# Nanobody replacements against a YCII-related domain-containing protein

The nanobody covers a largely helical surface on a YCII-related domain-containing protein from Actinomycetes, along with neighboring strands and a loop. No binding has been measured: all structures and outcomes here are computed predictions.

Target sequence: MANPTHVLVHRYTPGTGPQEGTTELDAEMRVWAELDAQLRKAGQLVEGWALSDATATFGNTGTAASSQVVFALHAVAVDSDEAAQQLAARMPHLDYGSTTVHPVMS

Starting nanobody: QVQLVESGGGLVQPGGSLRLSCAASGFDADGFFMNWYRQVPGQGLEWVTSIFASGDTDYADSVKGRFTVSRDNPKSTVSLQMNSLKPEDTGVYYCMALKRYPFAGSHWGQGTQVTVSS

Structure prediction before any mutation:
């Protein structure tokens, strides 16, 4: 099992994205499945987690509120920051969400 | 813990049929996007077919008309009926489950070997 080099944090804007029961959702699910399969074949997927909505928030939240919420994480093992960025750019939710790329601190 | 176990593989002559099963445990399969992939010798991992939570299905062009995917919700199983098998269908067949929101985590079985040999 390779150690992860980067964590990708996936967020979306609540109320946006493809709707249940539509061909748009089916198409997006296909892309997610293909990305998972490709990452596993390349030995690049260390772990993925699907996350439910946050149930609690602790501490000072600051003044800036994001409309986007985290829904998933990928821990990946790739050769460079550029490789991690190229992977993030392929995510299917980027029209209504975002992905941030975080190198794992050594 | 979600687990997927494939079964039903074997050796068959060209033109023959096999029925694969994917048994799911640790979740209700009726809420998942279920897929069959195959690892073809000398190639890579290839998508074969999908059955969506809605019950809709889709197939790779190479298997359309010959393969039928179905779901038995009471048994938490997904089946792949493979007819008119060809040598190029040889490979290890994997079942994979992915839940709608969030999409990052997938579950894969260990695979079942299908060999089509003249």
């Amino acid at each position: 099992m390779a150690n992860p080099t980067h964590v990708l944090v996936h967020r979306y804007t609540p109320g946006t994205g493809p709707q249940e029961g539509t061909t748009e959702l089916d198409a997006e699910m296909r892309v997610w499945a293909e990305l998972d399969a490709q990452l596993r074949k390349a030995g690049q997927l260390v772990e993925g987690w699907a996350l439910s909505d946050a149930t609690a928030t602790f501490g000072n939240t600051g003044t800036a509120a994001s409309s986007q919420v985290v829904f998933a994480l990928h821990a990946v093992a790739v050769d460079s920051d550029e490789a991690a960025q190229q992977l993030a750019a392929r995510m299917p939710h980027l029209d209504y969400g975002s992905t941030t790329v975080h190198p794992v601190m050594s | 813990q979600v687990q997927l176990v494939e079964s039903g593989g074997g050796l068959v002559q060209p033109g023959g049929s096999l029925r694969l099963s994917c048994a799911a445990s640790g979740f209700d399969a009726d809420g998942f996007f279920m897929n069959w992939y195959r690892q073809v010798p000398g190639q890579g991992l290839e998508w074969v077919t999908s059955i969506f939570a809605s019950g809709d299905t889709d197939y790779a062009d190479s298997v359309k008309g010959r393969f039928t995917v179905s779901r038995d919700n009471p048994k938490s199983t997904v089946s792949l009926q493979m007819n008119s098998l060809k040598p190029e269908d040889t490979g290890v067949y994997y079942c994979m489950a992915l839940k709608r929101y969030p999409f990052a985590g997938s579950h894969w079985g260990q695979g079942t070997q299908v060999t089509v040999s003249s």

Numbering runs sequentially along each chain rather than by an antibody scheme. At the start, binder F33, M96, L98 and F103 gather around target M29, W32 and A33. Binder CDR2 faces target D26 and R30, while binder S106 and W108 meet target D36 and R40 farther along the helix. Each step makes replacements in the parent, meaning the best design so far.

## Step 1: D56V

What D56V does to predicted binding, relative to the parent, is essentially nothing. In CDR2, binder D56 sits close to the like charge of target D26. Valine removes that charge but finds no lasting contact, which suggests that relieving the repulsion is not enough. The parent stays.

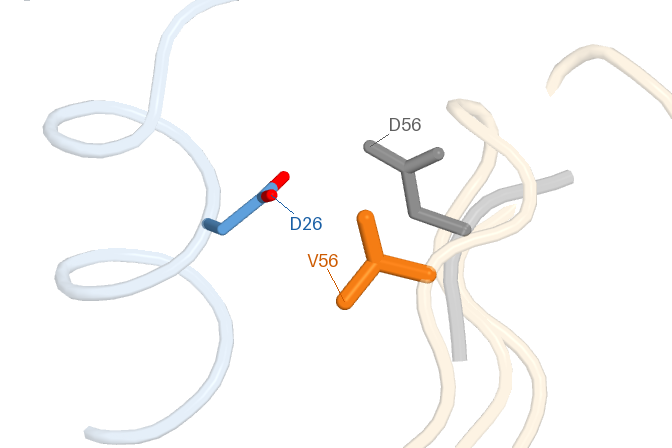
D56V beside target D26, with the old side chain gray, the new one orange and the target blue. Throughout, dashed lines are the polar contacts of just the one model drawn; the text goes by what most predictions agree on, which may be fewer bonds.

## Step 2: F52L/D58S/P102T

Versus the parent, F52L/D58S/P102T is predicted to be the weaker binder. In the parent, binder F52 rests on target D26, binder D58 forms a salt bridge with target R30, and binder P102 lies against target A50, L51 and F71. The variant cannot be placed reliably, so its contacts are unknown and no single replacement can be blamed. It is dropped.

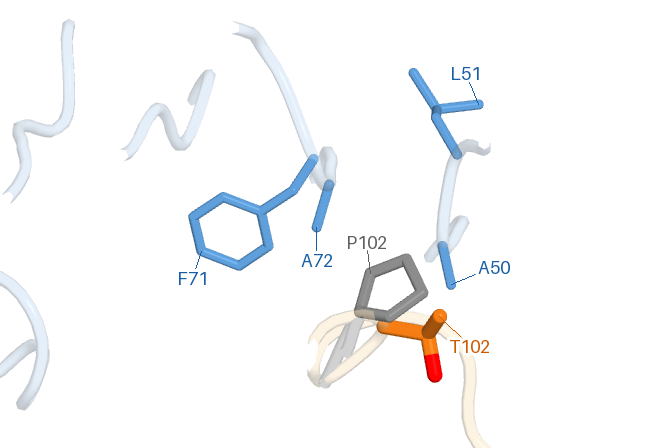
P102T with target A50, L51, F71 and A72.

## Step 3: D56R

It seems that D56R, placed in the parent, is highly favorable to predicted binding. Where aspartate faces a like charge, arginine forms a salt bridge with target D26. It also hydrogen-bonds to the backbone of target G21 and T22 and leans on T23. Since valine gains nothing here, these new interactions probably account for the improvement. This variant becomes the parent.

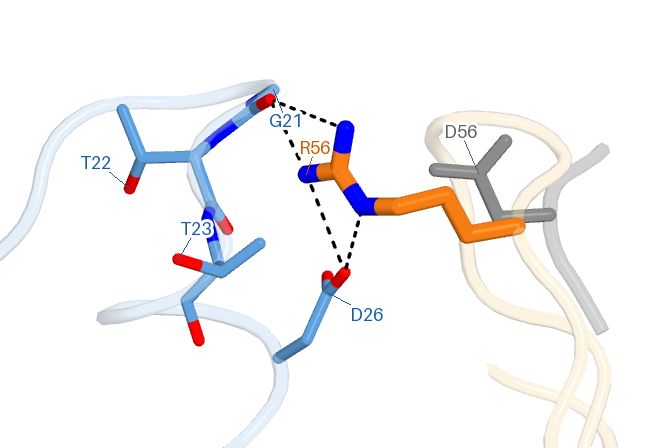
D56R with target G21, T22, T23 and D26.

## Step 4: R100Y

Engineered into the parent, R100Y roughly preserves modelled binding. Binder R100, in CDR3, now lies along target L25 and M29. Tyrosine covers the same residues and adds a hydrogen bond to target D26, with no evident net benefit. The parent keeps arginine.

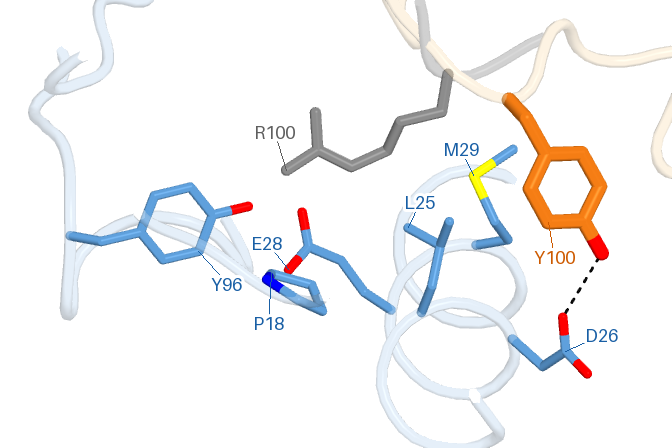
R100Y with target P18, L25, D26, E28, M29 and Y96.

## Step 5: F33L

With F33L, the predicted interaction is about as strong as before. In CDR1, phenylalanine spans target M29, R30 and A33, whereas the smaller leucine reaches only M29. The ring's extra coverage appears dispensable. The parent is unchanged.

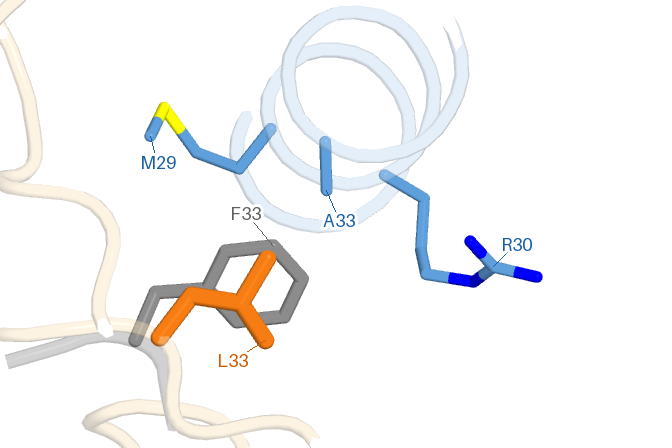
F33L with target M29, R30 and A33.

## Step 6: S50Y/F103H/A104P

As for S50Y/F103H/A104P, it is predicted to bind far more loosely than the parent. Binder Y50 in CDR2 and P104 in CDR3 settle against target R30 and F71 respectively, where the original residues hardly reach the target. Binder H103, however, gives up the phenylalanine's contacts with target W32 and F71 and only grazes A50.

In the framework, binder Y37 trades its hydrogen bond to target E34 for one to the A33 backbone, and binder W47 leaves target R30. Lost aromatic packing is a plausible cause, though no replacement is isolated. None is kept.

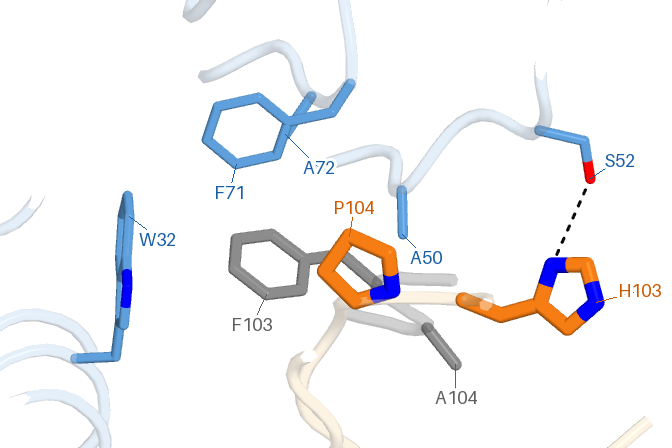
F103H/A104P with target W32, A50, S52, F71 and A72.

## Step 7: P102Y

What P102Y does to computed binding is negligible. The CDR3 proline only brushes target A50 and L51 in this parent. Tyrosine makes fuller contact with A50, and binder S54 gains a hydrogen bond to target D26, but these additions bring no clear advantage. Proline stays.

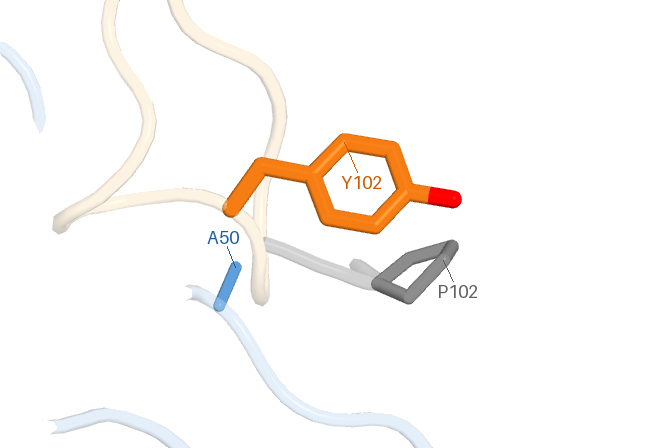
P102Y near target A50, with the old binder laid onto the new pose.

## Step 8: R56I

Versus the parent, R56I is predicted to be much the weaker binder. Isoleucine's side chain can supply neither the salt bridge to target D26 nor the hydrogen bonds to the target backbone at G21 and T22, which likely explains the loss. No dependable bound arrangement emerges, and arginine stays.

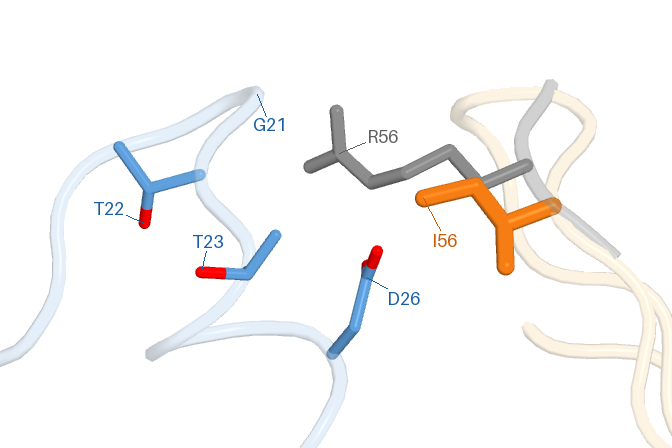
R56I with target G21, T22, T23 and D26.

## Step 9: R56Y

Placed in the parent, R56Y seems very unfavorable to predicted binding. The variant's position on the target is uncertain. Tyrosine is large and can donate a hydrogen bond, but that is apparently no substitute for arginine's flexible reach and positive charge beside target D26. The parent stands.

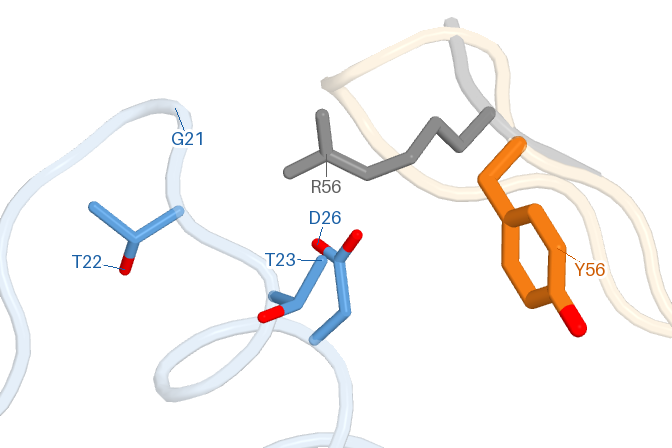
R56Y with target G21, T22, T23 and D26.

## Step 10: F33L/R100Y/G105V

Engineered into the parent, F33L/R100Y/G105V tightens predicted binding. Binder L33 keeps target M29 and R30 but loses A33. Binder Y100 keeps target L25, loses M29 and hydrogen-bonds to D26. In CDR3, V105 skims target G48 as well as the A50 that glycine grazes, and binder Y37 gains a hydrogen bond to the backbone of target A33.

F33L and R100Y are each neutral alone in this parent, so the gain may come from valine restricting the loop or from the combination. The contacts do not settle which. All three are carried forward.

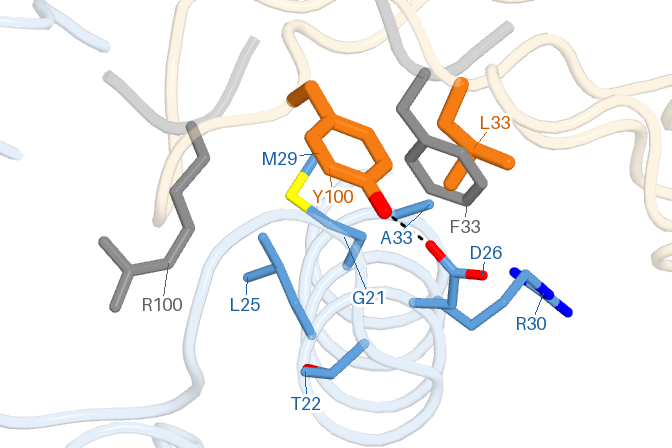
F33L/R100Y with target G21, T22, L25, D26, M29, R30 and A33.

## Step 11: R56S/Y100F/Y101R

Due to R56S/Y100F/Y101R, the modelled interaction is undermined. Binder S56 loses the salt bridge to target D26, and binder F100 loses the hydrogen bond to it while resting on target E20 and L25. In CDR3, R101 meets target Y12 in place of tyrosine's faint contact with M29.

Binder F103 gains target E28, but binder Y37, L98 and W108 lose contacts with target E34, M29 and A37 respectively. The missing salt bridge is a reasonable suspect, although serine is not tested alone. The variant is set aside.

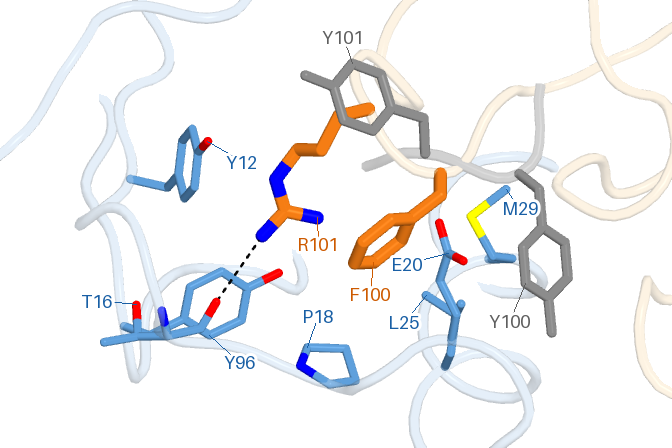
Y100F/Y101R with target Y12, T16, P18, E20, L25, M29 and Y96.

## Step 12: Y100F

As for Y100F alone, it is expected to bind about as well as the parent. Removing the hydroxyl removes the hydrogen bond to target D26, while the ring stays on target L25 and reaches E20. Binder L98 also loses target A33, and binder S106 its bond to target R40. The hydroxyl appears optional, which points toward the other replacements in step 11. Tyrosine is retained.

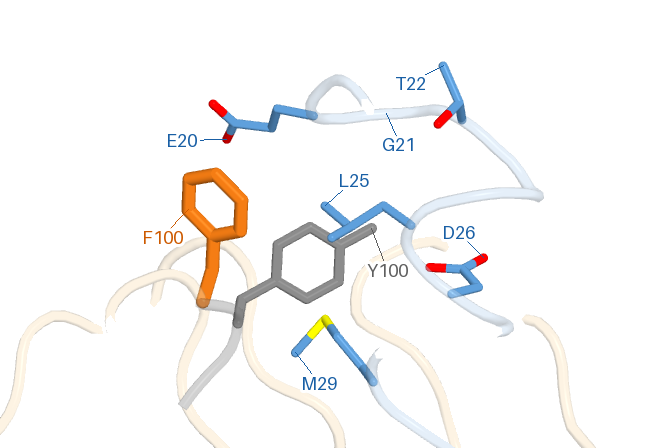
Y100F with target E20, G21, T22, L25, D26 and M29.

## Step 13: F103Y

F103Y does essentially nothing to predicted binding. Binder F103 lies against target W32, whereas tyrosine holds no consistent contact with the target. Binder Y101 picks up target Y12, which may compensate, but the contacts do not clearly explain the tolerance. The parent keeps phenylalanine.

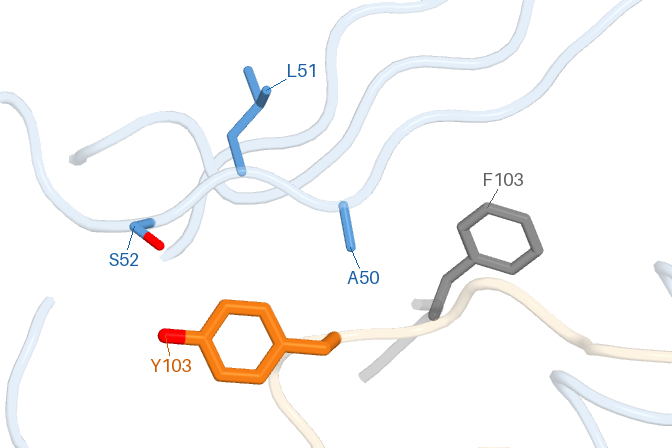
F103Y with target A50, L51 and S52, with the old binder laid onto the new pose.

## Step 14: M96I

Versus the parent, M96I is computed to be a far weaker binder. At the base of CDR3, binder M96 sits against target A33, and the isoleucine variant has no trustworthy placement. A side chain that branches next to the backbone may fit poorly where flexible methionine lies close to the helix. Methionine stays.

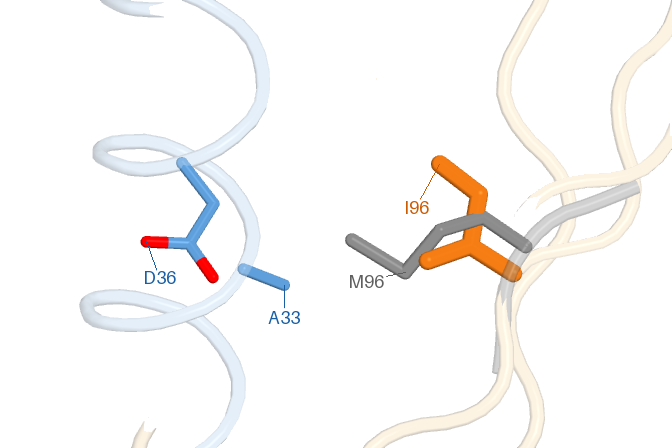
M96I with target A33 and D36.

## Step 15: P102M

It seems that P102M is strongly favorable to modelled binding. Proline touches target F71 in this parent, while methionine lies on target A50. Binder Y101 gains hydrogen bonds to the backbone of target P18 and E20, and binder M96 reaches target D36.

Tyrosine at binder position 102 also contacts target A50, without benefit in an earlier parent, so that contact alone is an unlikely explanation. Methionine may let this version of CDR3 settle more closely. The variant becomes the parent.

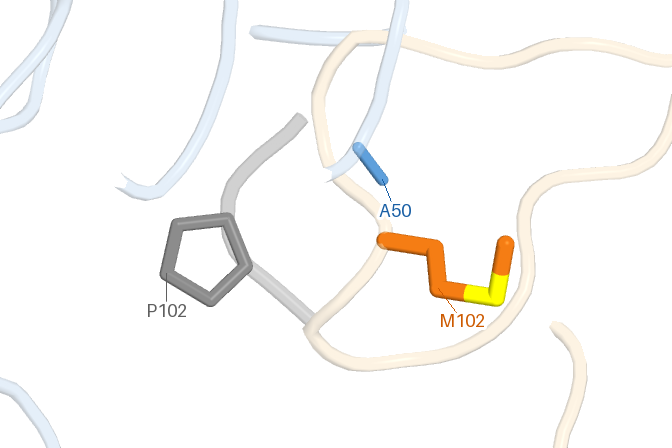
P102M near target A50, with the old binder laid onto the new pose.

## Step 16: R56G/L98Q/F103K

Engineered into the parent, R56G/L98Q/F103K greatly loosens predicted binding. Glycine forfeits the salt bridge to target D26. In CDR3, L98 covers target M29, W32 and A33, but polar glutamine retains only A33. Binder K103 keeps target M29 and W32, loses L25 and F71, and forms a salt bridge with target E28 and a hydrogen bond with target Y96.

Binder A104 gains target W32 and H74, while the contacts that binder M96 and Y101 acquire in step 15 disappear. The new interactions apparently cannot offset the combined losses. The parent stays.

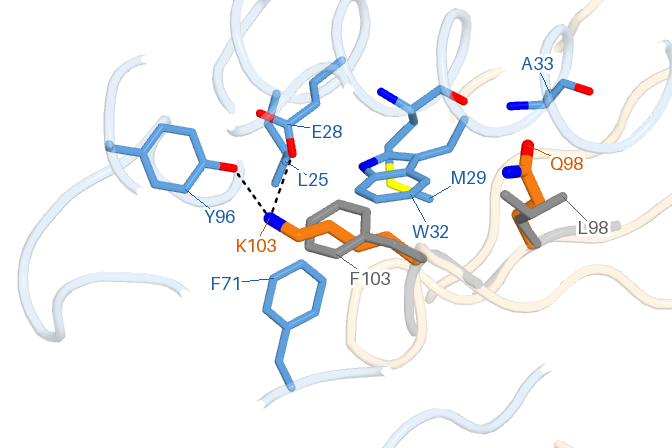
L98Q/F103K with target L25, E28, M29, W32, A33, F71 and Y96.

## Step 17: S106K

Due to S106K, the predicted interaction is severely undermined. Near the end of CDR3, serine hydrogen-bonds to target D36 and R40. Lysine could in principle pair with D36, but it is much longer and may crowd the site or repel R40. This remains an inference, since the variant cannot be positioned with confidence. Serine is kept.

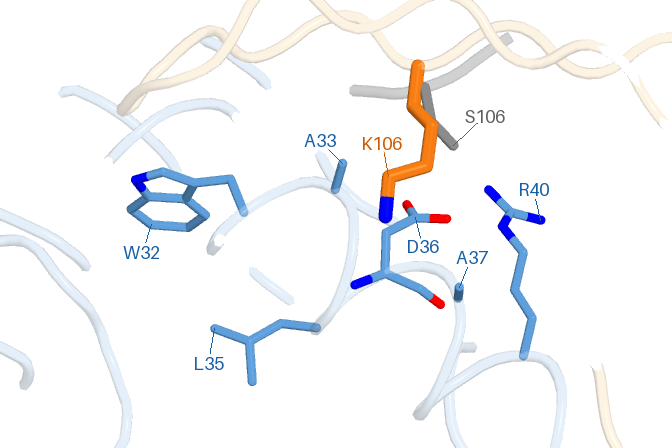
S106K with target W32, A33, L35, D36, A37 and R40, with the variant laid onto the parent's pose.

## Step 18: D58Q/L98Y/F103L

As for D58Q/L98Y/F103L, it is expected to bind much more loosely than the parent. Binder position 58 only grazes target R30 either way. Binder Y98 keeps leucine's partners and adds target D36. Binder L103 keeps target W32 but exchanges L25, E28, M29 and F71 for A72 and H74.

Binder R56 gains target T23, yet binder M96 and Y100 lose packing against target D36 and D26 respectively, and binder Y101 loses its bond to the target E20 backbone. The redistributed bulk may unseat CDR3, though no single cause is isolated. The variant is dropped.

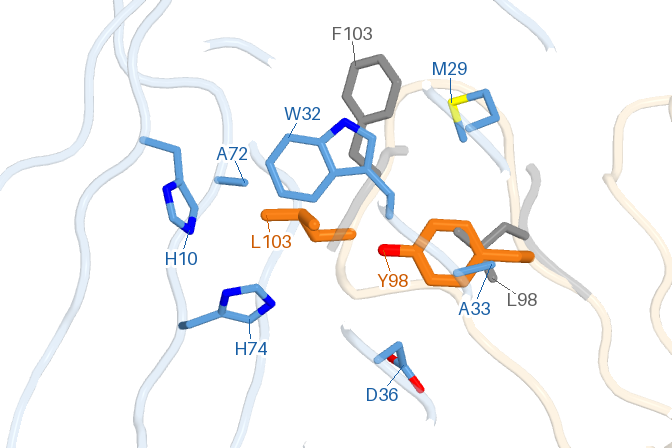
L98Y/F103L with target H10, M29, W32, A33, D36, A72 and H74.

## Final design: F33L/D56R/R100Y/P102M/G105V

The best design is the one from step 15. It is predicted to bind far better than the starting nanobody, through a confidently modelled interface.

Final sequence: QVQLVESGGGLVQPGGSLRLSCAASGFDADGFLMNWYRQVPGQGLEWVTSIFASGRTDYADSVKGRFTVSRDNPKSTVSLQMNSLKPEDTGVYYCMALKYYMFAVSHWGQGTQVTVSS

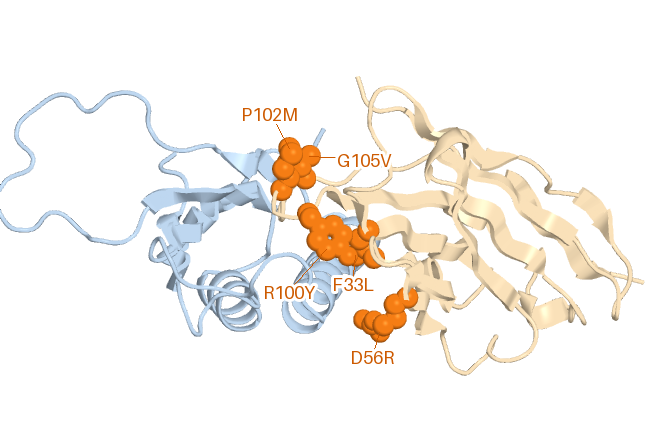
The final complex, with the target pale blue, the binder pale orange and side chains that differ from the start as orange spheres.

## What this target wants from a binder

The predictions favor arginine at binder position 56, opposite target D26. Over the nonpolar patch of target M29, W32 and A33, they favor binder M96, L98 and an aromatic residue at 103, although the case for L98 rests on combined replacements. Methionine is favored at binder position 102, against target A50, at least alongside binder L33, Y100 and V105, which help as a set. Small, polar binder S106 suits target D36 and R40, and framework residues Y37, L45, W47 and W108 complete the contact without being varied.

Some binder positions are tolerant: 33 accepts phenylalanine or leucine, 100 accepts arginine, tyrosine or phenylalanine, and 103 accepts tyrosine. The predictions argue against an acidic or uncharged residue at 56, isoleucine at 96 and lysine at 106. More tentatively, they disfavor glutamine or tyrosine at 98 and histidine, lysine or leucine at 103, each seen only together with other replacements.